Engineer: A lone tryptophan sits in a mostly helical site on our target, a glutathione transferase from Rhodospirillales.

The target sequence is: MTDLQLSGPINGTHVVAARLACEEKGLSFAFEEPDLLKAGGFRLNDLLSYLCERQPTLTHQGLMLFDLEAILRYLDEAFPGPILQPEKARERALMTQIMAVIRQHLCPSAVSVVIGQRLFTPFLGGAMDLAPVTRILPAMRDTLYAIEQLSLLCHDGERSDFLVGGDVTLADIMLLPIAGYLMVTPEGREAIHASTRLARWWVVASRRAAWARAKPPLLAGRDGGMR

The starting nanobody is: AVQLQASGGGFVQPGGSLRLSCAASGDTVSDADMGWFRQAPGKEREFVSYISADVGYTYYEDSVKGRFTISRDNSKNTVYLQMNSLRAEDTATYYCAASNYYGPGPFEEYYDYWGQGTQVTVSS

This is the structural model for those sequences.
Amino acid sequence: MTDLQLSGPINGTHVVAARLACEEKGLSFAFEEPDLLKAGGFRLNDLLSYLCERQPTLTHQGLMLFDLEAILRYLDEAFPGPILQPEKARERALMTQIMAVIRQHLCPSAVSVVIGQRLFTPFLGGAMDLAPVTRILPAMRDTLYAIEQLSLLCHDGERSDFLVGGDVTLADIMLLPIAGYLMVTPEGREAIHASTRLARWWVVASRRAAWARAKPPLLAGRDGGMR
Amino acid sequence: AVQLQASGGGFVQPGGSLRLSCAASGDTVSDADMGWFRQAPGKEREFVSYISADVGYTYYEDSVKGRFTISRDNSKNTVYLQMNSLRAEDTATYYCAASNYYGPGPFEEYYDYWGQGTQVTVSS
């Protein structure tokens, strides 16, 4: 139980996704944030790249994993708790395809540019640069649209609370941290609300108790609801 | 409990302006996302606008963009809807609502608290 350890920047979307998977599975884990963000002496752009791009590291009983998707699969498959991957091959393929779209297209646009400039740069004491944000918006919107369309394929066009199938999967777990950061930015909120599918998904996904526990500190004061 | 009181409605000529107010009382209202909806006679209630608690991000239904402005004054726990260039089709009962969740969007089922309506009538 205490053998499971995660490490990485606590505000990074990849680290939040790994922590979210643990919370959805009901797993106990130790967490360690590397001293890099606390030590000082690094340039702003190096720290920004670290926050945007750093994959978590998982250690468990001599196993060491350093890739988010490998970590998510291991957490789901090696431990008891709710199953986070669909039973049907078609749905698992669509889940995996959505995860690939997030990794290949949403992370470079939404995380590295929009979230990076709007949230991480000011957090690190820098001045945001909105020109790259404006330039990346069409690509980010196209990517969110692709995720919407892939999700609709899984449900034959019908409404569902989840990206794939009838319950939370690794696709939801990868998207939710990114969406959480996007929803506290003007550009991200507009883009998500432009998709009825993702807007409804956000409201339901963000209500999960696992999300409340996995939220990064940078979002904690914005996790309001009723006080 | 959260209580919402909408006011500022009235009779106005086309092209005129009104400012609606939604005064909120009770626990943690300054932390809630707040919205305006409206319902014309014989029609379903429809979304008008919402404003987030944290950064003041606003979102508008297309038919009111550029004419209506939502704002909030947390020192008074009050949300406003400035309605300019009013048209006959803006005639409706306007309701304010509050949500326990971030980004409830235009979907009324995600708003947990509702005020009494205030009537806006736009007629020559």
């Amino acid at each position: 139980m205490t053998d499971l350890q995660l490490s990485g920047p606590i505000n990074g979307t990849h680290v939040v996704a790994a922590r979210l998977a643990c919370e959805e599975k009901g797993l106990s884990f130790a967490f360690e944030e590397p001293d890099l963000l606390k030590a000082g002496g690094f340039r702003l752009n190096d720290l920004l790249s670290y926050l945007c791009e750093r994959q978590p590291t998982l250690t468990h009983q001599g196993l060491m994993l350093f890739d988010l998707e490998a970590i998510l699969r291991y957490l789901d498959e090696a431990f008891p708790g709710p199953i986070l991957q669909p039973e049907k091959a078609r749905e698992r393929a669509l889940m995996t395809q959505i995860m690939a779209v997030i990794r290949q297209h949403l992370c470079p646009s939404a995380v590295s540019v929009v979230i990076g400039q709007r949230l991480f740069t000011p957090f690190l004491g820098g001045a945001m640069d909105l020109a790259p944000v404006t330039r990346i918006l069409p690509a980010m919107r196209d990517t969110l649209y692709a995720i919407e369309q892939l999700s609709l394929l899984c449900h034959d066009g019908e409404r569902s609370d989840f990206l794939v199938g009838g319950d939370v999967t690794l696709a939801d777990i990868m998207l939710l941290p990114i969406a959480g950061y996007l929803m506290v930015t003007p550009e991200g909120r507009e883009a998500i609300h432009a998709s009825t599918r993702l807007a409804r998904w956000w409201v339901v996904a963000s209500r999960r108790a696992a999300w409340a526990r996995a939220k990064p500190p940078l979002l904690a004061g914005r996790d309001g609801g009723m006080r | 409990a959260v209580q919402l009181q909408a006011s500022g409605g009235g009779f106005v000529q086309p092209g005129g302006s009104l400012r609606l107010s939604c005064a909120a009382s009770g626990d943690t209202v300054s932390d809630a996302d707040m919205g305006w909806f409206r319902q014309a006679p014989g029609k379903e209630r429809e979304f008008v606008s919402y404003i987030s608690a944290d950064v003041g991000y606003t979102y508008y239904e297309d038919s009111v963009k550029g004419r209506f402005t939502i704002s909030r004054d947390n020192s008074k726990n009050t949300v406003y809807l400035q309605m300019n260039s009013l048209r006959a089709e803006d005639t409706a009962t306007y309701y304010c609502a509050a949500s326990n969740y971030y980004g409830p969007g235009p979907f009324e089922e995600y708003y947990d608290y509702w005020g009494q309506g205030t009537q806006v009538t736009v007629s020559s």

Analyst: Every structure and outcome here is computed, with nothing measured at the bench. Numbering runs sequentially along each chain, not by an antibody scheme. Residues we name above 150 are the target's, and the rest are the binder's. Each variant is built on, and compared with, the incumbent, the best design so far.

Engineer: Y101 in the binder's CDR3 loop rests against target R207. Does Y101→L outperform the start at predicted binding?

Analyst: No, it underperforms, and its placement is uncertain. A flat ring may suit arginine's flat, charged end better than a branched leucine does.

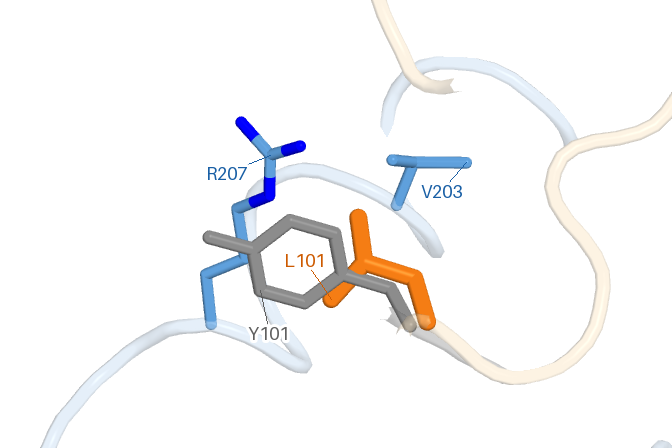
Y101→L near V203 and R207, with the old side chain gray, the new one orange and target residues blue. Each close-up shows one of several predicted models, with close polar atoms joined by dashes; only those that persist from model to model count as bonds in the text.

Engineer: S99 in CDR3 has no consistent target contact. Can I order S99→T without worrying about losing binding?

Analyst: No, predicted binding drops. No reliable pose emerges, so the contacts don't explain why an extra methyl is costly in this design.

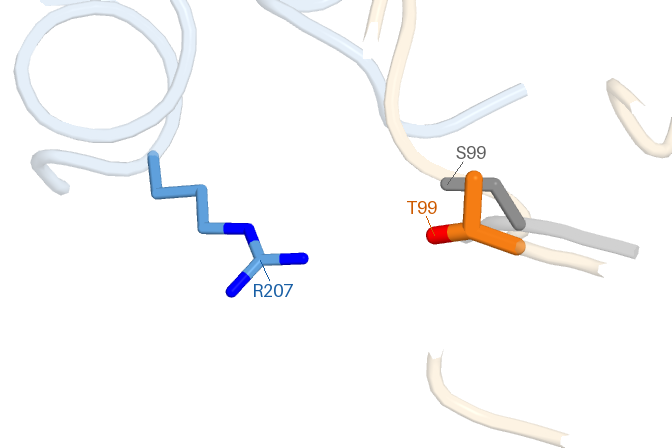
S99→T beside target R207.

Engineer: Y50 in CDR2 hydrogen-bonds to R189 and H193 and leans on that histidine. Does Y50→F strengthen the binder's hold?

Analyst: No, modelled binding gets weaker, and the pose is unresolved. Phenylalanine keeps the ring but lacks the hydroxyl, suggesting that the hydrogen bonding matters.

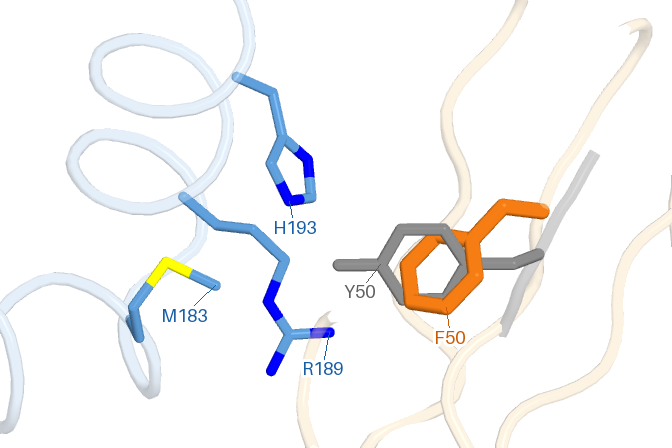
Y50→F with target M183, R189 and H193.

Engineer: In CDR3, F107 lies against T196, A199 and R200, while Y113 has no regular partner. Is F107→D with Y113→F likely to gain or lose affinity?

Analyst: It is predicted to lose affinity, with no dependable placement. Trading a large nonpolar ring for a small charge could undo the packing, but neither swap is tested alone.

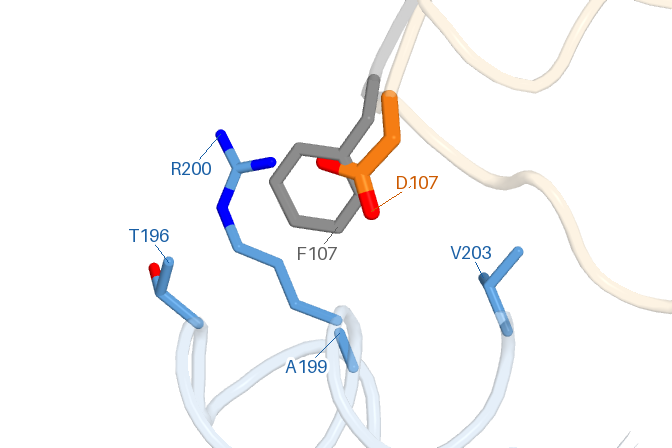
F107→D laid onto the earlier design's pose, with target T196, A199, R200 and V203.

Engineer: Y59 in CDR2 sits against E190 and H193. Would Y59→W help or hurt the interaction?

Analyst: Hurt, by the prediction, which leaves the new contacts unclear. The larger ring may not fit along this helix. The start remains the incumbent.

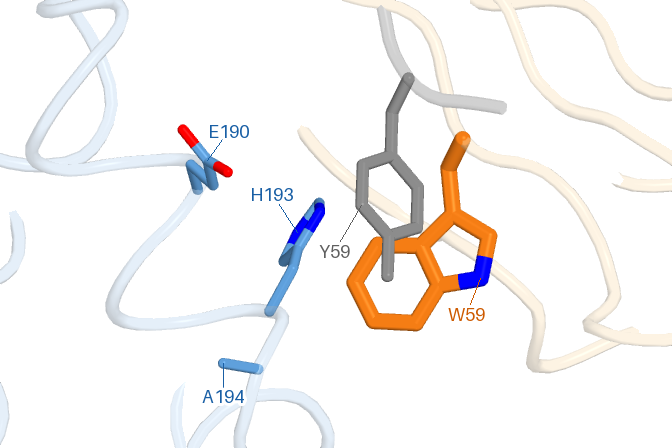
Y59→W with target E190, H193 and A194.

Engineer: Y110 in CDR3 contacts V203, and Y113 still lacks a partner. Does Y110→G with Y113→F outperform the incumbent?

Analyst: Yes, it outperforms in predicted binding, and both swaps carry forward. The G110 backbone hydrogen-bonds to R207, and F113 meets M226. Elsewhere, D54 loses its packing against R222, as does Y57 against P186. Glycine may let the backbone approach the arginine, though neither swap can take sole credit.

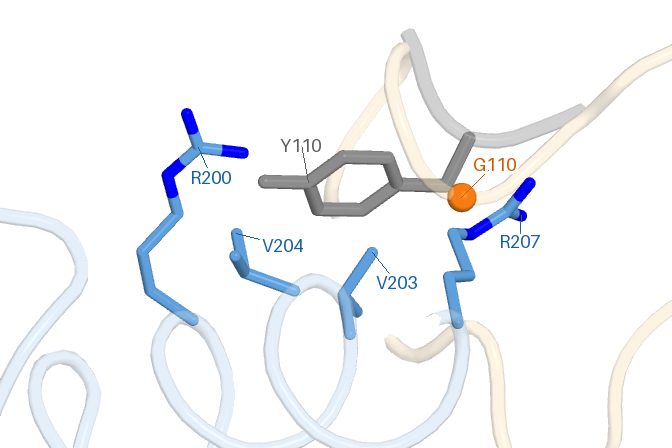
Y110→G with target R200, V203, V204 and R207.

Engineer: P104 in CDR3 grazes V203. Can I order P104→Q without risking binding?

Analyst: Yes, binding is expected to hold steady. Q104 rests on V203 and hydrogen-bonds to S206 and R207. Binder D27 reaches M226, D54 forms a salt bridge with R189, and the G103 backbone bonds to H193, while Y57 loses its hydrogen bond to E190. The added contacts bring no clear gain, so the incumbent keeps proline.

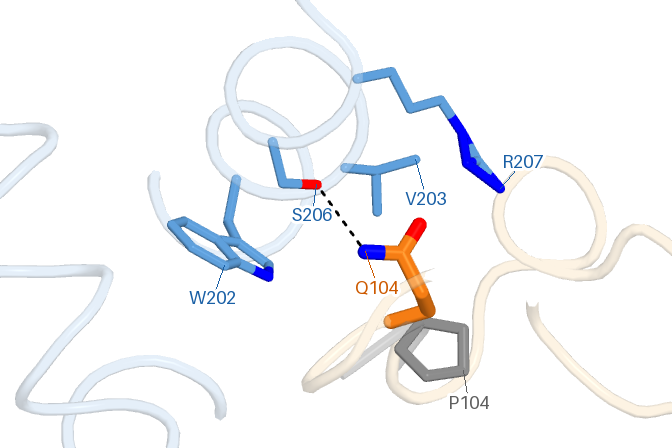
P104→Q with target W202, V203, S206 and R207.

Engineer: A32 in CDR1 just brushes M226. Does A32→V strengthen the hold on the target?

Analyst: No, predicted binding gets far weaker, with no trustworthy pose. Valine's branch may crowd neighbouring loops, but so faint a contact doesn't explain a loss this large.

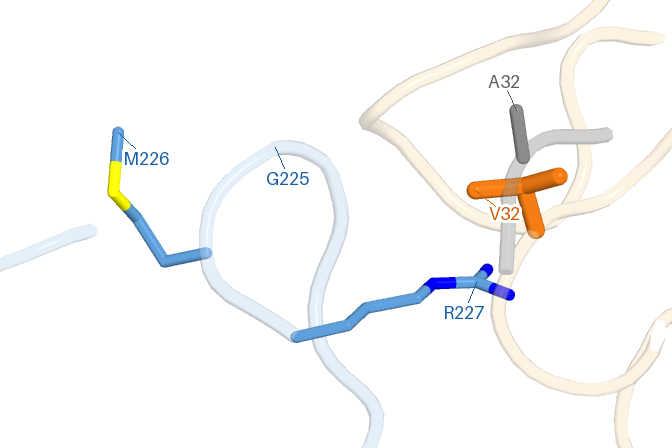
A32→V with target G225, M226 and R227.

Engineer: E109 in CDR3 forms salt bridges with R159 and R200. Assess whether E109→Q gains or loses affinity.

Analyst: It is expected to lose a great deal, and its position on the target is uncertain. Glutamine is similar in size but neutral, which points to the negative charge as what these arginines favor.

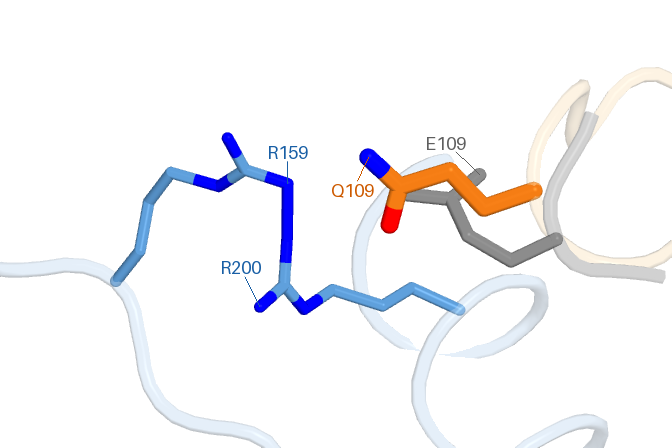
E109→Q with target R159 and R200.

Engineer: In this incumbent, S99 lightly touches R207, G225 and M226. Would S99→T help or hurt here?

Analyst: It helps predicted binding and joins the incumbent. T99 hydrogen-bonds to R207. The same swap hurts the starting design, so the changes at binder positions 110 and 113 may arrange CDR3 in a way that lets threonine's hydroxyl reach the arginine.

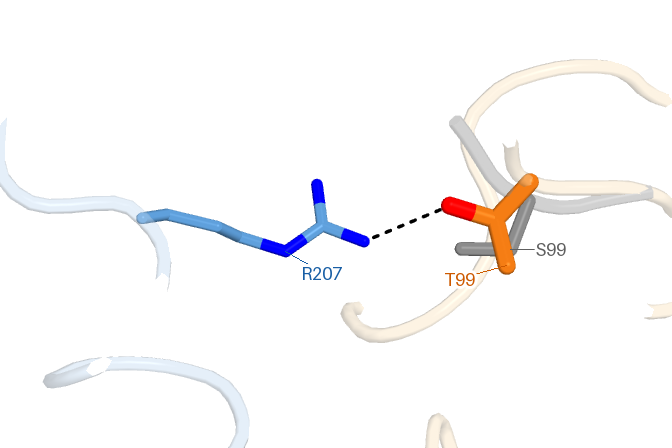
S99→T with target R207 alongside.

Engineer: Y57 in CDR2 lies against R189 and H193 and hydrogen-bonds to E190. Does Y57→I outperform the incumbent?

Analyst: No, it is predicted to underperform by a wide margin, and it cannot be placed reliably. Isoleucine has neither the flat ring nor the hydroxyl, and probably fits this polar patch poorly.

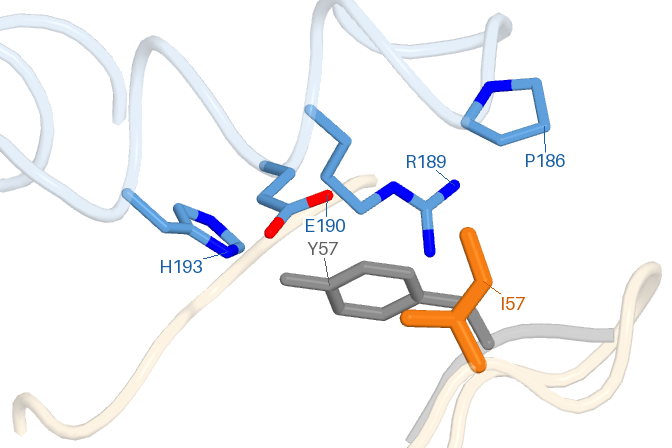
Y57→I with target P186, R189, E190 and H193.

Engineer: G56 in CDR2 makes no lasting target contact. Can I order G56→D without worrying about binding?

Analyst: Yes, predicted binding improves, making this the incumbent. D56 only skims P186, but S52 gains a hydrogen bond to R189 and V55 settles against V184. The benefit may be indirect, through the shape of the loop.

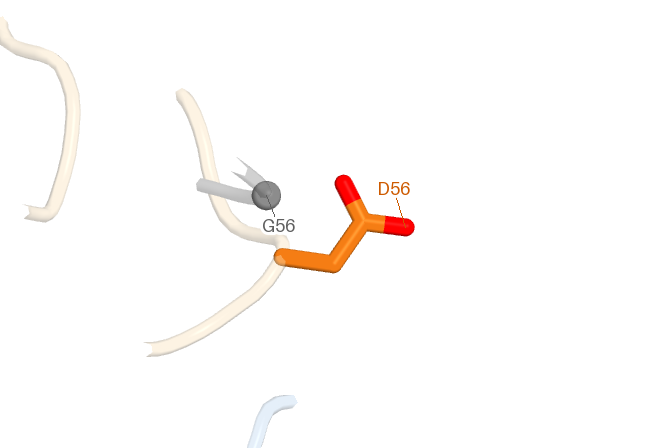
G56→D, with no target residue close enough to be drawn.

Engineer: D31 in CDR1 has no stable partner on the target. Does D31→S strengthen the hold?

Analyst: No, computed binding stays roughly where it is. S31 only grazes G224, suggesting a peripheral position. The incumbent keeps aspartate.

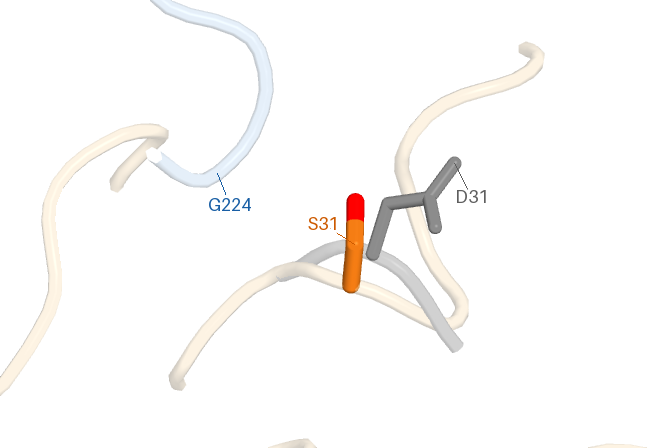
D31→S near target G224.

Engineer: S52 in CDR2 hydrogen-bonds to R189. Is the S52→T variant likely to gain or lose affinity?

Analyst: Predicted affinity falls sharply, and the pose is in doubt. Threonine retains a hydroxyl, so its extra methyl may crowd the loop or turn that hydroxyl away.

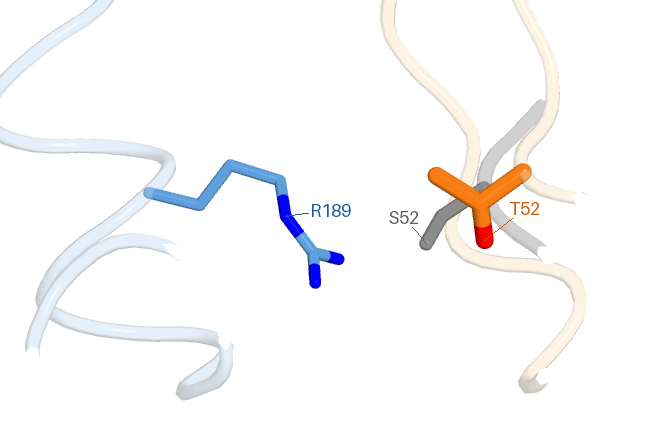
S52→T beside target R189.

Engineer: Y102 in CDR3 nestles against M183, V184, R222 and the site's tryptophan, W202. Its side chain hydrogen-bonds to the G180 backbone, and its own backbone to W202. Would Y102→T help or hurt?

Analyst: Neither, really, in the prediction. T102 keeps the M183 contact and the backbone bond to W202, and adds a hydrogen bond to the R222 backbone. That may offset losing the ring. The incumbent keeps tyrosine.

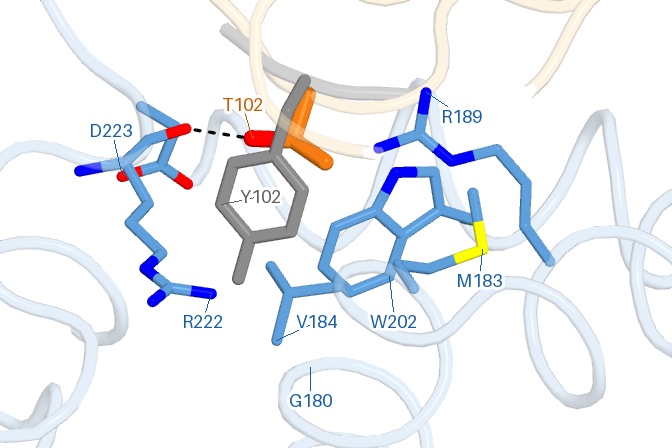
Y102→T with target G180, M183, V184, R189, W202, R222 and D223.

Engineer: Which design ranks highest overall?

Analyst: The one carrying G56→D, S99→T, Y110→G and Y113→F. Its predicted binding is far better than the start's, and its interface is modelled with confidence.

Its sequence is: AVQLQASGGGFVQPGGSLRLSCAASGDTVSDADMGWFRQAPGKEREFVSYISADVDYTYYEDSVKGRFTISRDNSKNTVYLQMNSLRAEDTATYYCAATNYYGPGPFEEGYDFWGQGTQVTVSS

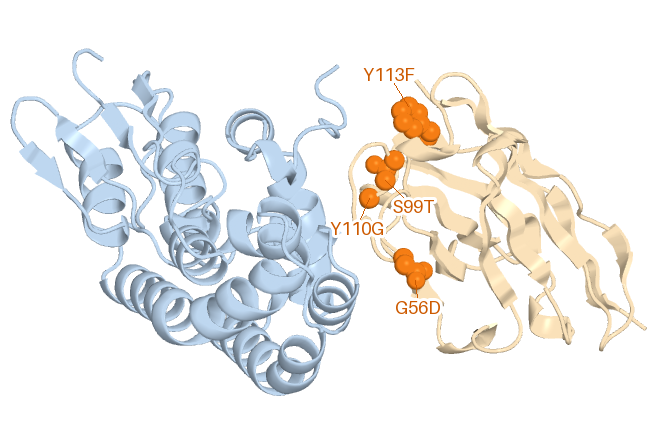
The whole final complex, with the target pale blue, the binder pale orange and side chains that differ from the start as orange spheres.

Engineer: So what does this target want from a binder?

Analyst: The predictions favor acids and hydrogen-bonding groups facing its arginines. Binder D33, Y50 and S52 engage R189, D54 pairs with R222, and E109 pairs with R200. T99, D112 and the G110 backbone meet R207, although threonine at 99 helps only in the design that already has G110 and F113.

They also favor aromatic rings along the helices: tyrosines at 50, 57 and 59 around H193, Y101 against R207, and probably F107 over T196, A199 and R200. Aspartate at 56 seems to support CDR2 indirectly. Position 102 accepts tyrosine or threonine, both keeping the backbone bond to W202, and positions 31 and 104 tolerate the swaps tried.

The predictions argue most strongly against neutralizing E109, replacing Y57 with an aliphatic side chain, or adding a branch at A32 or S52. Removing Y50's hydroxyl, enlarging Y59 or taking away Y101's ring is also disfavored.